# Shaping an antibody against HigB1

The target is the probable endoribonuclease HigB1 from Mycobacterium tuberculosis.

Target sequence: MPPPDPAAMGTWKFFRASVDGRPVFKKEFDKLPDQARAALIVLMQRYLVGDLAAGSIKPIRGDILELRWHEANNHFRVLFFRWGQHPVALTAFYKNQQKTPKTKIETALDRQKIWKRAFGDTPPI

Starting antibody Fv, with its heavy chain (HC) and light chain (LC) each numbered sequentially: VH: QVQLVQSGAEVKKPGSSVKVSCKASGGSFSVHFISWVRQAPGQGLEYLGWILPFLDATKYNEKFKGRVTITADKSTSTAYMELSSLRSEDTAVYYCARNLIPLSPRFKDAYWGQGTMVTVSS VL: DVVMTQSPLSLPVTLGQPASISCRSSQSIDDNDLLNYLYWFQQRPGQSPRRLIYKISNRDSGVPDRFSGSGSGTDFTLKISRVEAEDVGVYYCMQVRNLRPTFGQGTKLEIK

Structure prediction before any mutation:
């Protein structure tokens, strides 16, 4: 069975509050350790091509999804939502426990609202 | 059938810049690593950097940081490598390659461009 | 930052005999499906390089089964069970740790 046509897929978008806004997500992502950033990049690619293992993504609340990676007891997460065909990365963080902190979920929900206000509920056609 | 076609040979003076293009055909451009590798005459392979077009993400070999810029144009399925402040030791064949580092088991095959000779001389 | 050291740098071999090329890394290349892997390349005279082995031990399409890769940690080996004339060229290992690839110096294989 042939894989999906990657030319028809979306691209990852990184949260900023407005078109000319500061790169809020990228700054958070760049603070992660080198190995975590590399792993999450691989998982982001696998998400787009439909090759992501079950359990690598967990629904959190509403439309918010969690992309997950860990090394030993160090857990790294990207919270995102689907904006049409485009995954929009809202926040990246480290945690030393399995459960996603309530404050991170609230941040993602707030950033989702800000994104939709700035860029629309769905991407332009 | 995947094919990478690079721009033609260049002769450049020290201190100038070169921009080598790498046009991909055969689909799926945006989801694959595009790597740039060079080889000076009689020497081994040296990795310059990569771009992942779907993420607009790059990483460069620290030896070349500040002098190398890798970009991609998804609409034309073309990657570019620009090397500035050229020196005679930058004389090399420059290769682009797709998927040298497969991120997904679904796409395993690697493809190389034909190489672009860049000669830096006075 | 990971330095790859190949040995030998020059490898004269009699046709039909085995050949073995070693790569040693300055940091461990942990077996991880996502990240840390080792690759082998062949470059025949006058040609672009060709990948032979991906992720330590998997042969690329069209690579003869006389080529095999193995290793873990910091020590990796490419073996050719019976060298043929078409195997003349330079062989490179390449590590990828955290998406930061580096090549070894190369091993020139020649028929004596």
């Amino acid at each position: 069975m042939p894989p999906p046509d990657p030319a028809a897929m979306g691209t990852w978008k990184f949260f900023r509050a407005s078109v000319d806004g500061r790169p809020v997500f990228k700054k958070e992502f760049d603070k992660l350790p080198d190995q975590a950033r590399a792993a999450l990049i691989v998982l982001m690619q696998r998400y787009l091509v439909g090759d992501l293992a079950a359990g690598s993504i967990k629904p959190i609340r509403g439309d918010i999804l969690e992309l997950r990676w860990h090394e030993a007891n160090n857990h790294f997460r990207v919270l995102f939502f689907r904006w049409g065909q485009h995954p929009v990365a809202l926040t990246a963080f480290y945690k030393n426990q399995q459960k996603t902190p309530k404050t991170k979920i609230e941040t993602a929900l707030d950033r989702q609202k800000i994104w939709k206000r700035a860029f629309g509920d769905t991407p332009p056609i | 059938q995947v094919q990478l076609v690079q721009s033609g040979a260049e002769v450049k003076k020290p201190g100038s810049s070169v921009k080598v293009s790498c046009k991909a055909s055969g689909g799926s451009f945006s989801v694959h690593f595009i790597s740039w590798v060079r080889q000076a005459p009689g020497q081994g392979l040296e990795y310059l950097g990569w771009i992942l077009p779907f993420l607009d993400a790059t990483k460069y070999n620290e030896k070349f940081k500040g002098r190398v810029t890798i970009t991609a144009d998804k609409s034309t399925s073309t990657a570019y490598m620009e090397l500035s402040s050229l020196r005679s030791e930058d004389t090399a064949v420059y290769y682009c390659a797709r998927n040298l580092i497969p991120l997904s088991p679904r796409f395993k095959d690697a493809y190389w461009g034909q190489g672009t000779m860049v000669t830096v001389s006075s | 930052d990971v330095v790859m050291t190949q040995s030998p740098l020059s490898l004269p071999v009699t046709l039909g005999q085995p050949a073995s090329i070693s790569c040693r890394s300055s940091q461990s290349i942990d077996d991880n499906d996502l990240l840390n892997y080792l690759y082998w390349f062949q470059q025949r005279p006058g040609q672009s390089p060709r990948r032979l082995i991906y992720k330590i031990s998997n042969r690329d399409s069209g690579v003869p089964d006389r080529f095999s890769g193995s290793g873990s940690g910091t020590d990796f080996t490419l073996k050719i069970s019976r060298v043929e004339a078409e195997d003349v060229g330079v062989y490179y290992c390449m590590q990828v740790r955290n998406l930061r690839p580096t090549f070894g110096q190369g091993t020139k294989l020649e028929i004596k």

All structures and binding changes described here come from computational prediction, and none was measured in the lab.

## The third loops and their neighbours

Round 1 pairs HC K108Y with LC N98G. HC Lys108, in CDR-H3, has no lasting contact with the target, while LC Asn98, in CDR-L3, rests against target Asp34 and Gln35. This variant is predicted to lose a great deal of affinity. HC Tyr108 reaches target Val49, but LC Gly98 only grazes Gln35 and the pose shifts, with HC Phe54 leaving target Trp12 and Met44. Either substitution could be responsible.

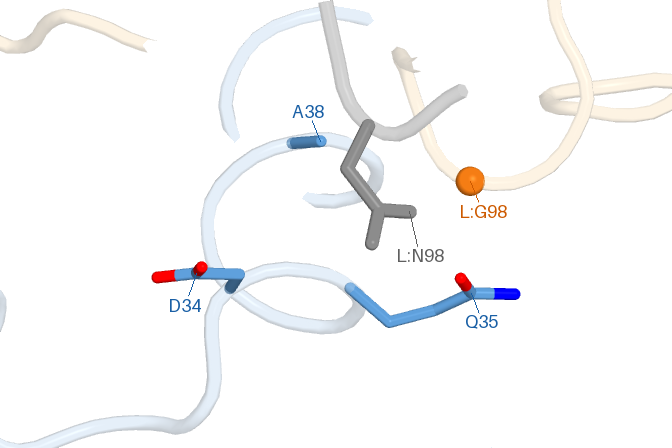
LC N98G beside target Asp34, Gln35 and Ala38, with the old side chain gray, the new residue orange and the target blue. Each close-up shows one of several predicted models, with close polar atoms joined by dashes; the discussion ignores those that don't recur across predictions.

Round 2 makes HC V31W, S104T and R106K, plus LC N36Y. HC Val31 touches target Met9, Gln45 and Val49, HC Ser104 hydrogen-bonds to Asp51, HC Arg106 meets Pro3 and Gly50, and LC Asn36 has no steady partner. Scored against the target, the variant shows a predicted loss in affinity. All the new residues find partners, with HC Trp31 spreading over target Thr11, Trp12, Gln45 and Leu48. However, HC Phe54 loses target Met44, so the bulky indole may be crowding it.

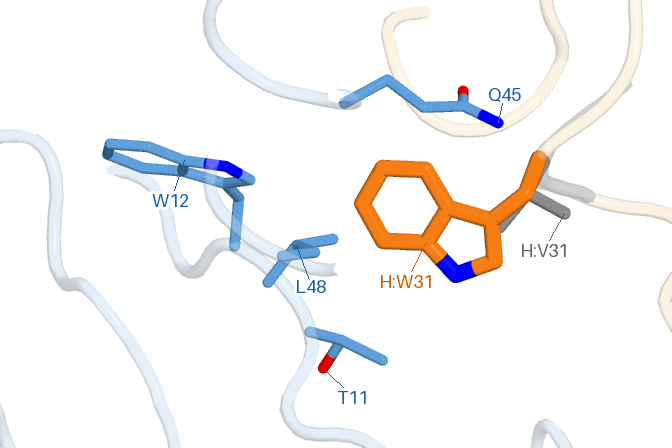
HC V31W with target Thr11, Trp12, Gln45 and Leu48, the old binder superimposed on the new pose.

Round 3 tries LC N98F alone, replacing the amide that lies against target Asp34 and Gln35. Our calculations indicate that it favors complex formation, and it becomes the best design so far. LC Phe98 touches the same residues, while HC Lys59 loses its salt bridge to target Asp34. A nonpolar side chain may suit this helix end better than an amide, though the contacts do not establish why.

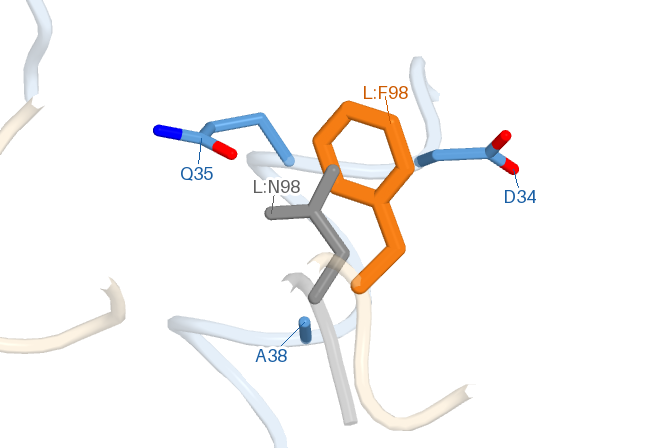
LC N98F beside target Asp34, Gln35 and Ala38.

Round 4 makes HC F107Y, adding a hydroxyl to a CDR-H3 ring that leans on target Val49. The variant is predicted to keep its affinity and is not carried forward. HC Tyr107 holds target Val49 and also reaches Met9, suggesting that the shared aromatic ring does the useful work.

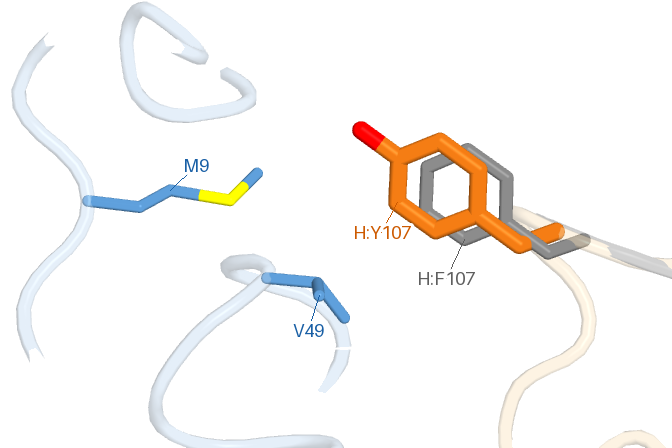
HC F107Y with target Met9 and Val49.

Round 5 combines HC L103D and P105Y with LC F98L and L99V. HC Leu103 contacts target Gln45 and Arg46, HC Pro105 brushes Arg46 and Asp51, LC Phe98 covers Asp34 and Gln35, and LC Leu99 sits on Ala38 and Ile41. The computed result is a large loss in affinity. The antibody adopts a different pose, with HC Asp103 and Tyr105 at target Arg37, LC Leu98 at Met9 and LC Val99 at Gln45. Replacing a packed leucine with a charge is a plausible cause, but it is not tested separately.

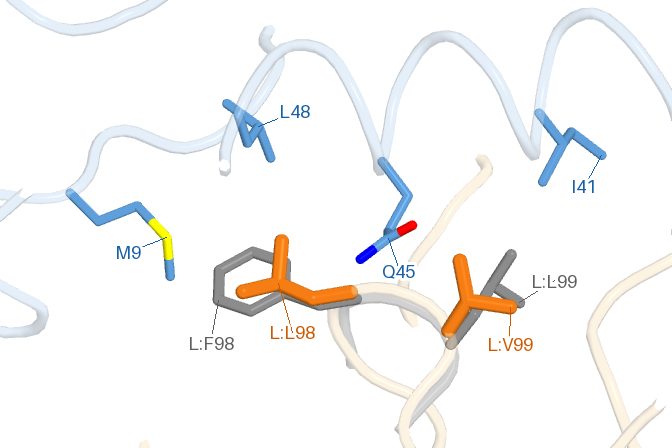
LC F98L and L99V with target Met9, Ile41, Gln45 and Leu48, the old binder superimposed on the new pose.

Round 6 isolates HC R106K. The arginine hydrogen-bonds to the backbone of target Val49 and, through its own backbone, to Asp51. The calculations find the substitution neutral toward complex formation, so arginine stays. HC Lys106 bonds to the backbones of target Val49 and Gly50 and lies against Asp51. Either long, positive donor apparently serves here.

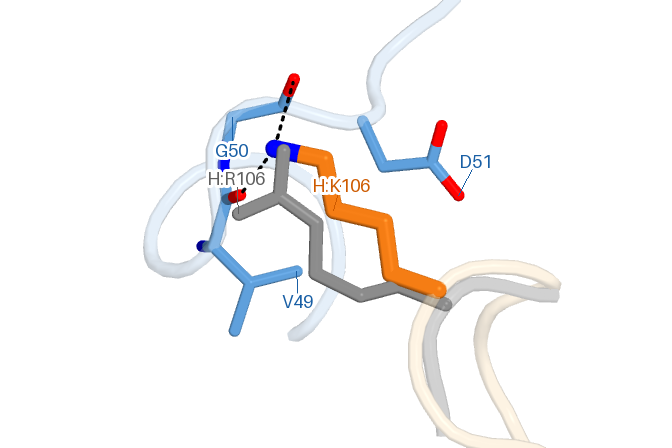
HC R106K beside target Val49, Gly50 and Asp51.

## CDR-L1 and the surrounding loops

Round 7 joins HC F107Y to LC D31I. HC Phe107 rests on target Val49, and LC Asp31 sits near the similarly negative target Glu71. The variant is expected to keep its affinity and is not adopted. HC Tyr107 again adds target Met9, while LC Ile31 makes no stable contact. Any repulsion relieved seems to matter little.

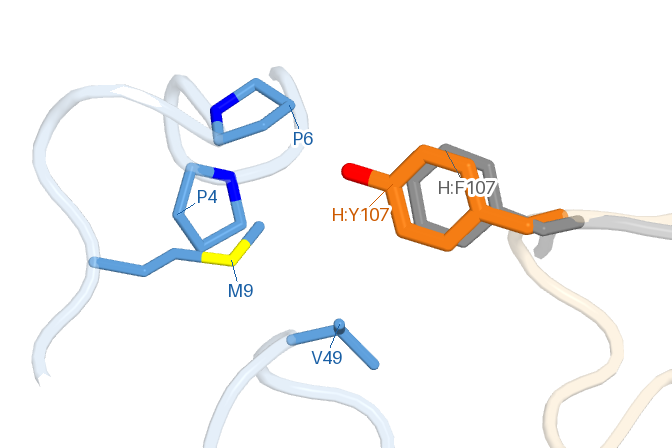
HC F107Y among target Pro4, Pro6, Met9 and Val49.

Round 8 makes HC F54I and LC D31P. HC Phe54, in CDR-H2, nestles among target Trp12, Met44, Gln45 and Leu48 and shares a main-chain hydrogen bond with Trp12; LC Asp31 is near target Glu71. The modelled result is a loss in affinity. HC Ile54 touches only target Thr11 and Leu48 and lacks that bond, and LC Pro31 has no partner. Isoleucine branches close to the backbone and may hinder the bond, although proline could also distort CDR-L1.

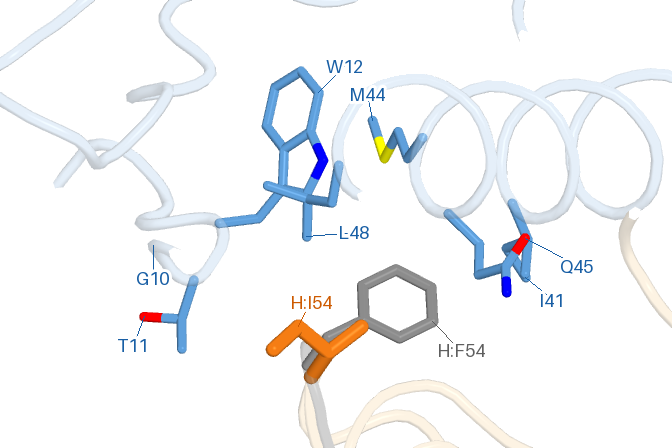
HC F54I with target residues including Thr11, Trp12, Met44, Gln45 and Leu48.

Round 9 brings HC I34F together with LC D31I, F98A and P101L. HC Ile34 and LC Pro101 have no regular target contact, LC Asp31 neighbours target Glu71, and LC Phe98 covers Asp34 and Gln35. Our calculations indicate that the set slightly favors complex formation, and all four enter the best design so far. LC Ala98 keeps the ring's partners, so bulk seems unnecessary there. The other new residues stay clear of the target, while the backbone of HC Phe54 gains a hydrogen bond to target Thr11. The benefit may be indirect, and no single substitution can claim it.

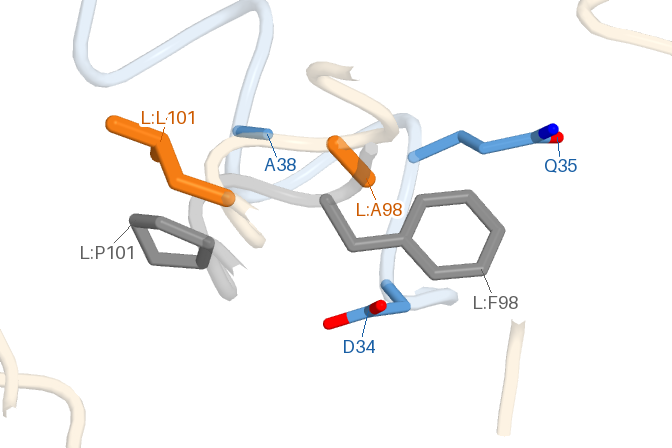
LC F98A and P101L with target Asp34, Gln35 and Ala38.

## CDR-H3 at target Val49 and Asp51

Round 10 combines HC F107Y, at the ring touching target Val49, with LC I29V, at a CDR-L1 position without a target partner. The variant is predicted to lose a little affinity. HC Tyr107 retains target Val49 and LC Val29 remains out of contact, but LC Ala98 leaves target Asp34 and Gln35. The shorter valine may alter how the light-chain loops are supported.

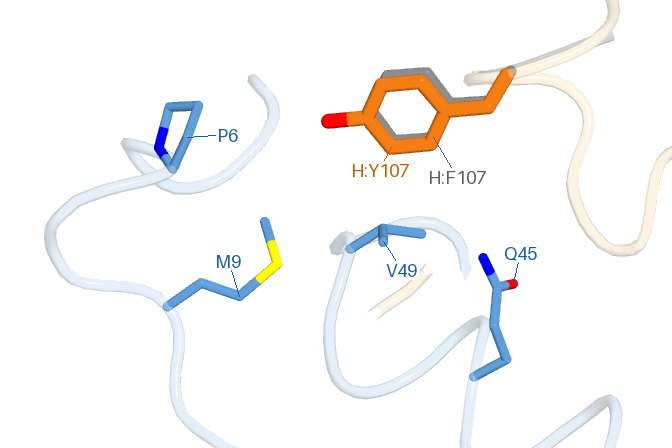
HC F107Y with target Pro6, Met9, Gln45 and Val49.

Round 11 makes HC P105Y and LC L35Y. HC Pro105 lies against target Asp51, and LC Leu35 against Gln35, Ala38 and Ala39. Scored against the target, the variant shows no appreciable change in predicted affinity and is set aside. HC Tyr105 bonds to target Asp51 through its backbone, while LC Tyr35 bonds to the backbones of Gln35 and Ala39 and reaches Val42. Hydrogen bonds lost at HC Phe54 and HC Arg106 may offset these additions.

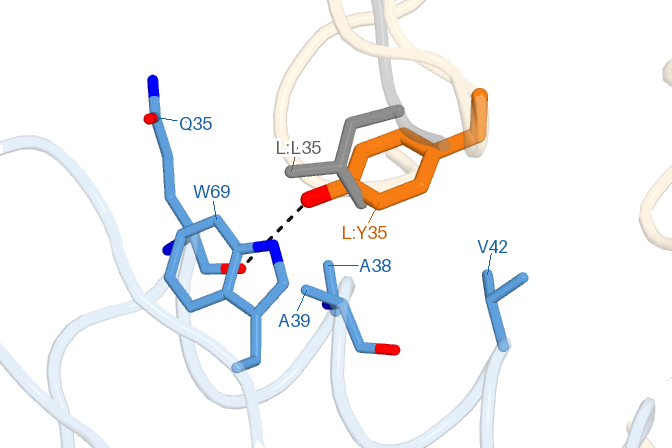
LC L35Y with target Gln35, Ala38, Ala39, Val42 and Trp69.

Round 12 tests HC F107Y alone in the current background, where the phenylalanine still meets target Val49. It is calculated to be neutral toward complex formation, so phenylalanine remains. The tyrosine touches the same valine, and its hydroxyl finds no hydrogen-bond partner on the target, which probably explains the indifference.

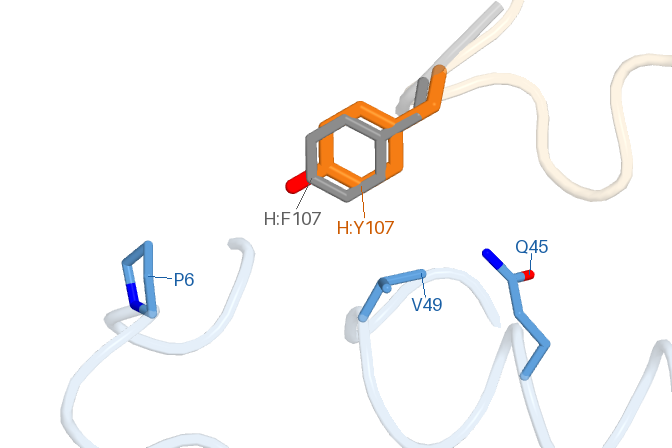
HC F107Y beside target Pro6, Gln45 and Val49.

Round 13 couples HC F107Y, again at target Val49, with LC D30E, where the aspartate has no consistent contact. The variant is predicted to keep its affinity, and neither substitution is retained. HC Tyr107 stays on target Val49, and LC Glu30, though longer, still finds no partner. LC Ala98 slips off target Asp34 and Gln35 without evident cost, so that change alone is unlikely to explain round 10.

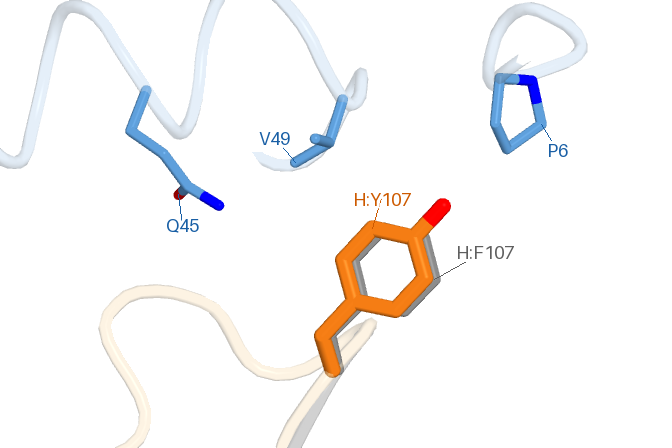
HC F107Y shown with target Pro6, Gln45 and Val49.

Round 14 makes HC R106K and F107E. HC Arg106 hydrogen-bonds with target Pro4, Val49 and Asp51, and HC Phe107 covers Val49. The computed outcome is a loss in affinity. HC Lys106 still bonds to target Gly50 and Asp51, but HC Glu107 loses hold of the target. Since lysine alone is neutral in round 6, glutamate is the likelier cause: a carboxylate is costly to take out of water and a poor partner for valine.

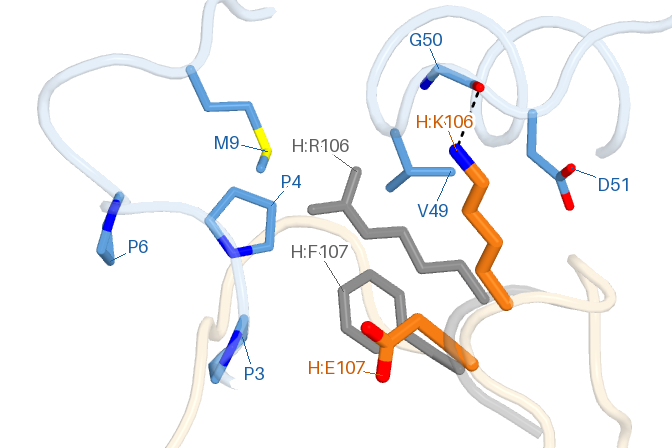
HC R106K and F107E with target residues including Pro4, Met9, Val49, Gly50 and Asp51.

## The target helix and N-terminal stretch

Round 15 combines HC S28L with LC L34W, K55Q and A98T. HC Ser28 skims target Pro6, LC Leu34 sits on Ala39 and Leu43, LC Lys55 is near the likewise positive Arg46, and LC Ala98 meets Asp34 and Gln35. Our calculations indicate that the set strongly disfavors complex formation. Yet HC Leu28 settles on target Pro6, LC Trp34 adds Val42, LC Gln55 removes the charge conflict, and LC Thr98 hydrogen-bonds to Asp34. These contacts do not explain the result, though heavy-chain contacts lost at target Thr11, Arg46 and Asp51 may contribute.

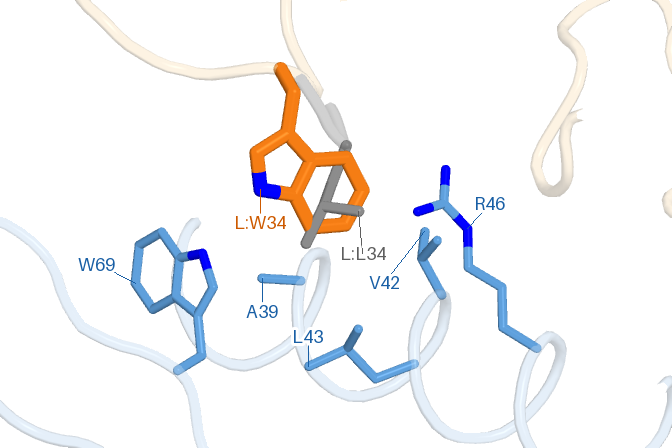
LC L34W with target Ala39, Val42, Leu43, Arg46 and Trp69.

Round 16 makes HC F54L with LC D33E, L35I and A98Y. HC Phe54 contacts target Thr11, Trp12, Met44, Gln45 and Leu48. LC Asp33 just reaches target Arg46, LC Leu35 covers Gln35, Ala38 and Ala39, and LC Ala98 meets Asp34 and Gln35. The variant is expected to keep its affinity and is not taken forward. HC Leu54 lets go of target Met44 but preserves the backbone bond to Thr11, and LC Ile35 and Tyr98 inherit their predecessors' partners. LC Glu33 forms a salt bridge with target Arg46, which either adds little or is offset.

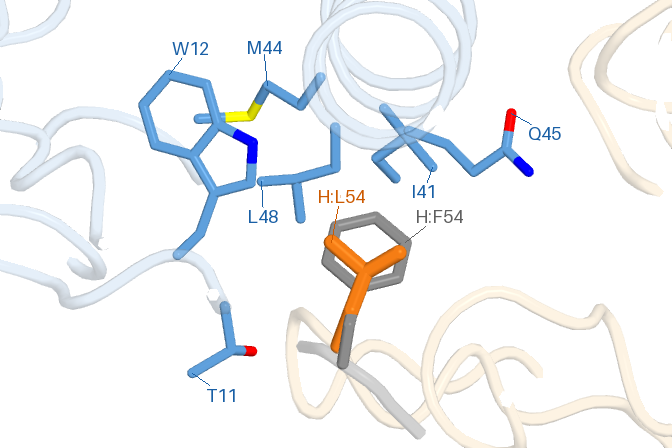
HC F54L with target Thr11, Trp12, Ile41, Met44, Gln45 and Leu48.

Round 17 pairs HC S28V, at the CDR-H1 serine skimming target Pro6, with HC F54S, at the ring among target Trp12, Met44, Gln45 and Leu48. The variant shows a slight gain in predicted affinity and becomes the best design so far. HC Val28 rests on target Pro6, while HC Ser54 hydrogen-bonds to Gln45 and pairs backbone to backbone with Trp12. Well-placed polar bonds may compensate for the missing ring, but the gain could come from either substitution.

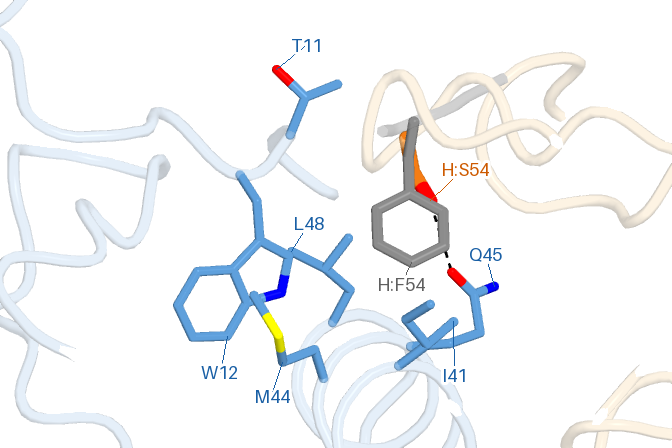
HC F54S with target Thr11, Trp12, Ile41, Met44, Gln45 and Leu48.

Round 18 makes HC L52T, S54N and R106F, plus LC R97S. HC Leu52 leans on target Gln45, HC Ser54 bonds to Trp12 and Gln45, and HC Arg106 touches Pro6 and bonds to Pro4, Val49 and Asp51; LC Arg97 has no steady partner. The calculations indicate that this set strongly disfavors complex formation. HC Thr52 scarcely reaches the target, HC Asn54 bonds to target Trp12 but no longer to Gln45, and LC Ser97 remains unengaged. HC Phe106 lies across target Pro2 to Pro4, Val49 and Asp51 without hydrogen bonds, and HC Ser104 loses its bond to Asp51. The added packing probably cannot replace the lost polar contacts.

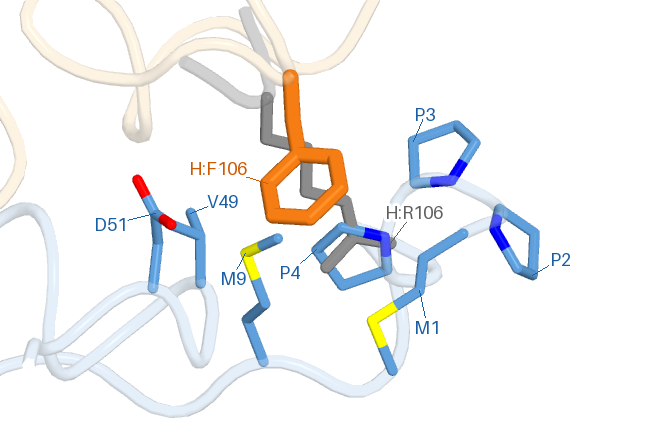
HC R106F with target residues including Pro2, Pro3, Pro4, Val49 and Asp51.

## The whole interface

The best design overall comes from round 17. It carries HC S28V, I34F and F54S with LC D31I, N98A and P101L, and its predicted binding is far better than that of the starting antibody.

Final sequence: VH: QVQLVQSGAEVKKPGSSVKVSCKASGGVFSVHFFSWVRQAPGQGLEYLGWILPSLDATKYNEKFKGRVTITADKSTSTAYMELSSLRSEDTAVYYCARNLIPLSPRFKDAYWGQGTMVTVSS VL: DVVMTQSPLSLPVTLGQPASISCRSSQSIDINDLLNYLYWFQQRPGQSPRRLIYKISNRDSGVPDRFSGSGSGTDFTLKISRVEAEDVGVYYCMQVRALRLTFGQGTKLEIK

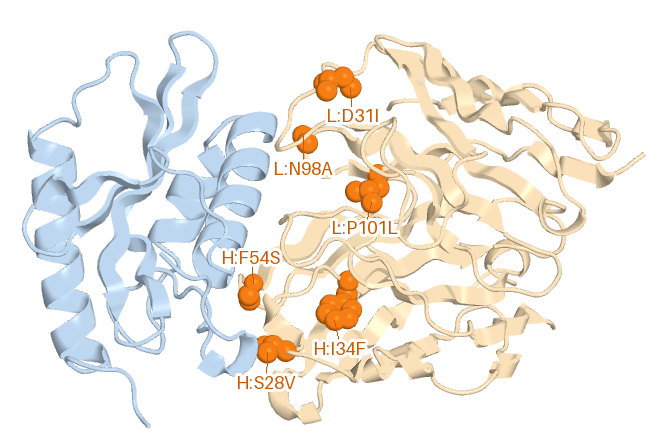
The final complex, with the target pale blue, the binder pale orange and side chains that differ from the start as orange spheres.

The predictions favor a binder that lays moderately sized nonpolar side chains along the target helix from Ala38 to Gln45, as HC Leu52, Leu55 and Leu103 and LC Leu34, Leu35 and Leu99 do. HC Val31 and an aromatic ring at HC 107, either phenylalanine or tyrosine, cover target Met9 and Val49, while HC Val28 meets Pro6. At LC 98, replacing asparagine with phenylalanine is the only gain traced to one substitution, though alanine also serves in a later combination.

Around this packing, the modelled interface relies on hydrogen bonds. HC 54 fares best when its backbone bonds to target Thr11 or Trp12, and it needs no ring. HC Ser104 and an arginine or lysine at HC 106 hold target Val49 to Asp51, while HC Lys59 and LC Arg100 pair with target Asp34.

The predictions argue against an acid at HC 107 and, less certainly because several substitutions arrive together, against an acid at HC 103, phenylalanine at HC 106, glycine at LC 98 and tryptophan at HC 31 or LC 34. They favor preserving the pose and its hydrogen bonds over simply adding bulk.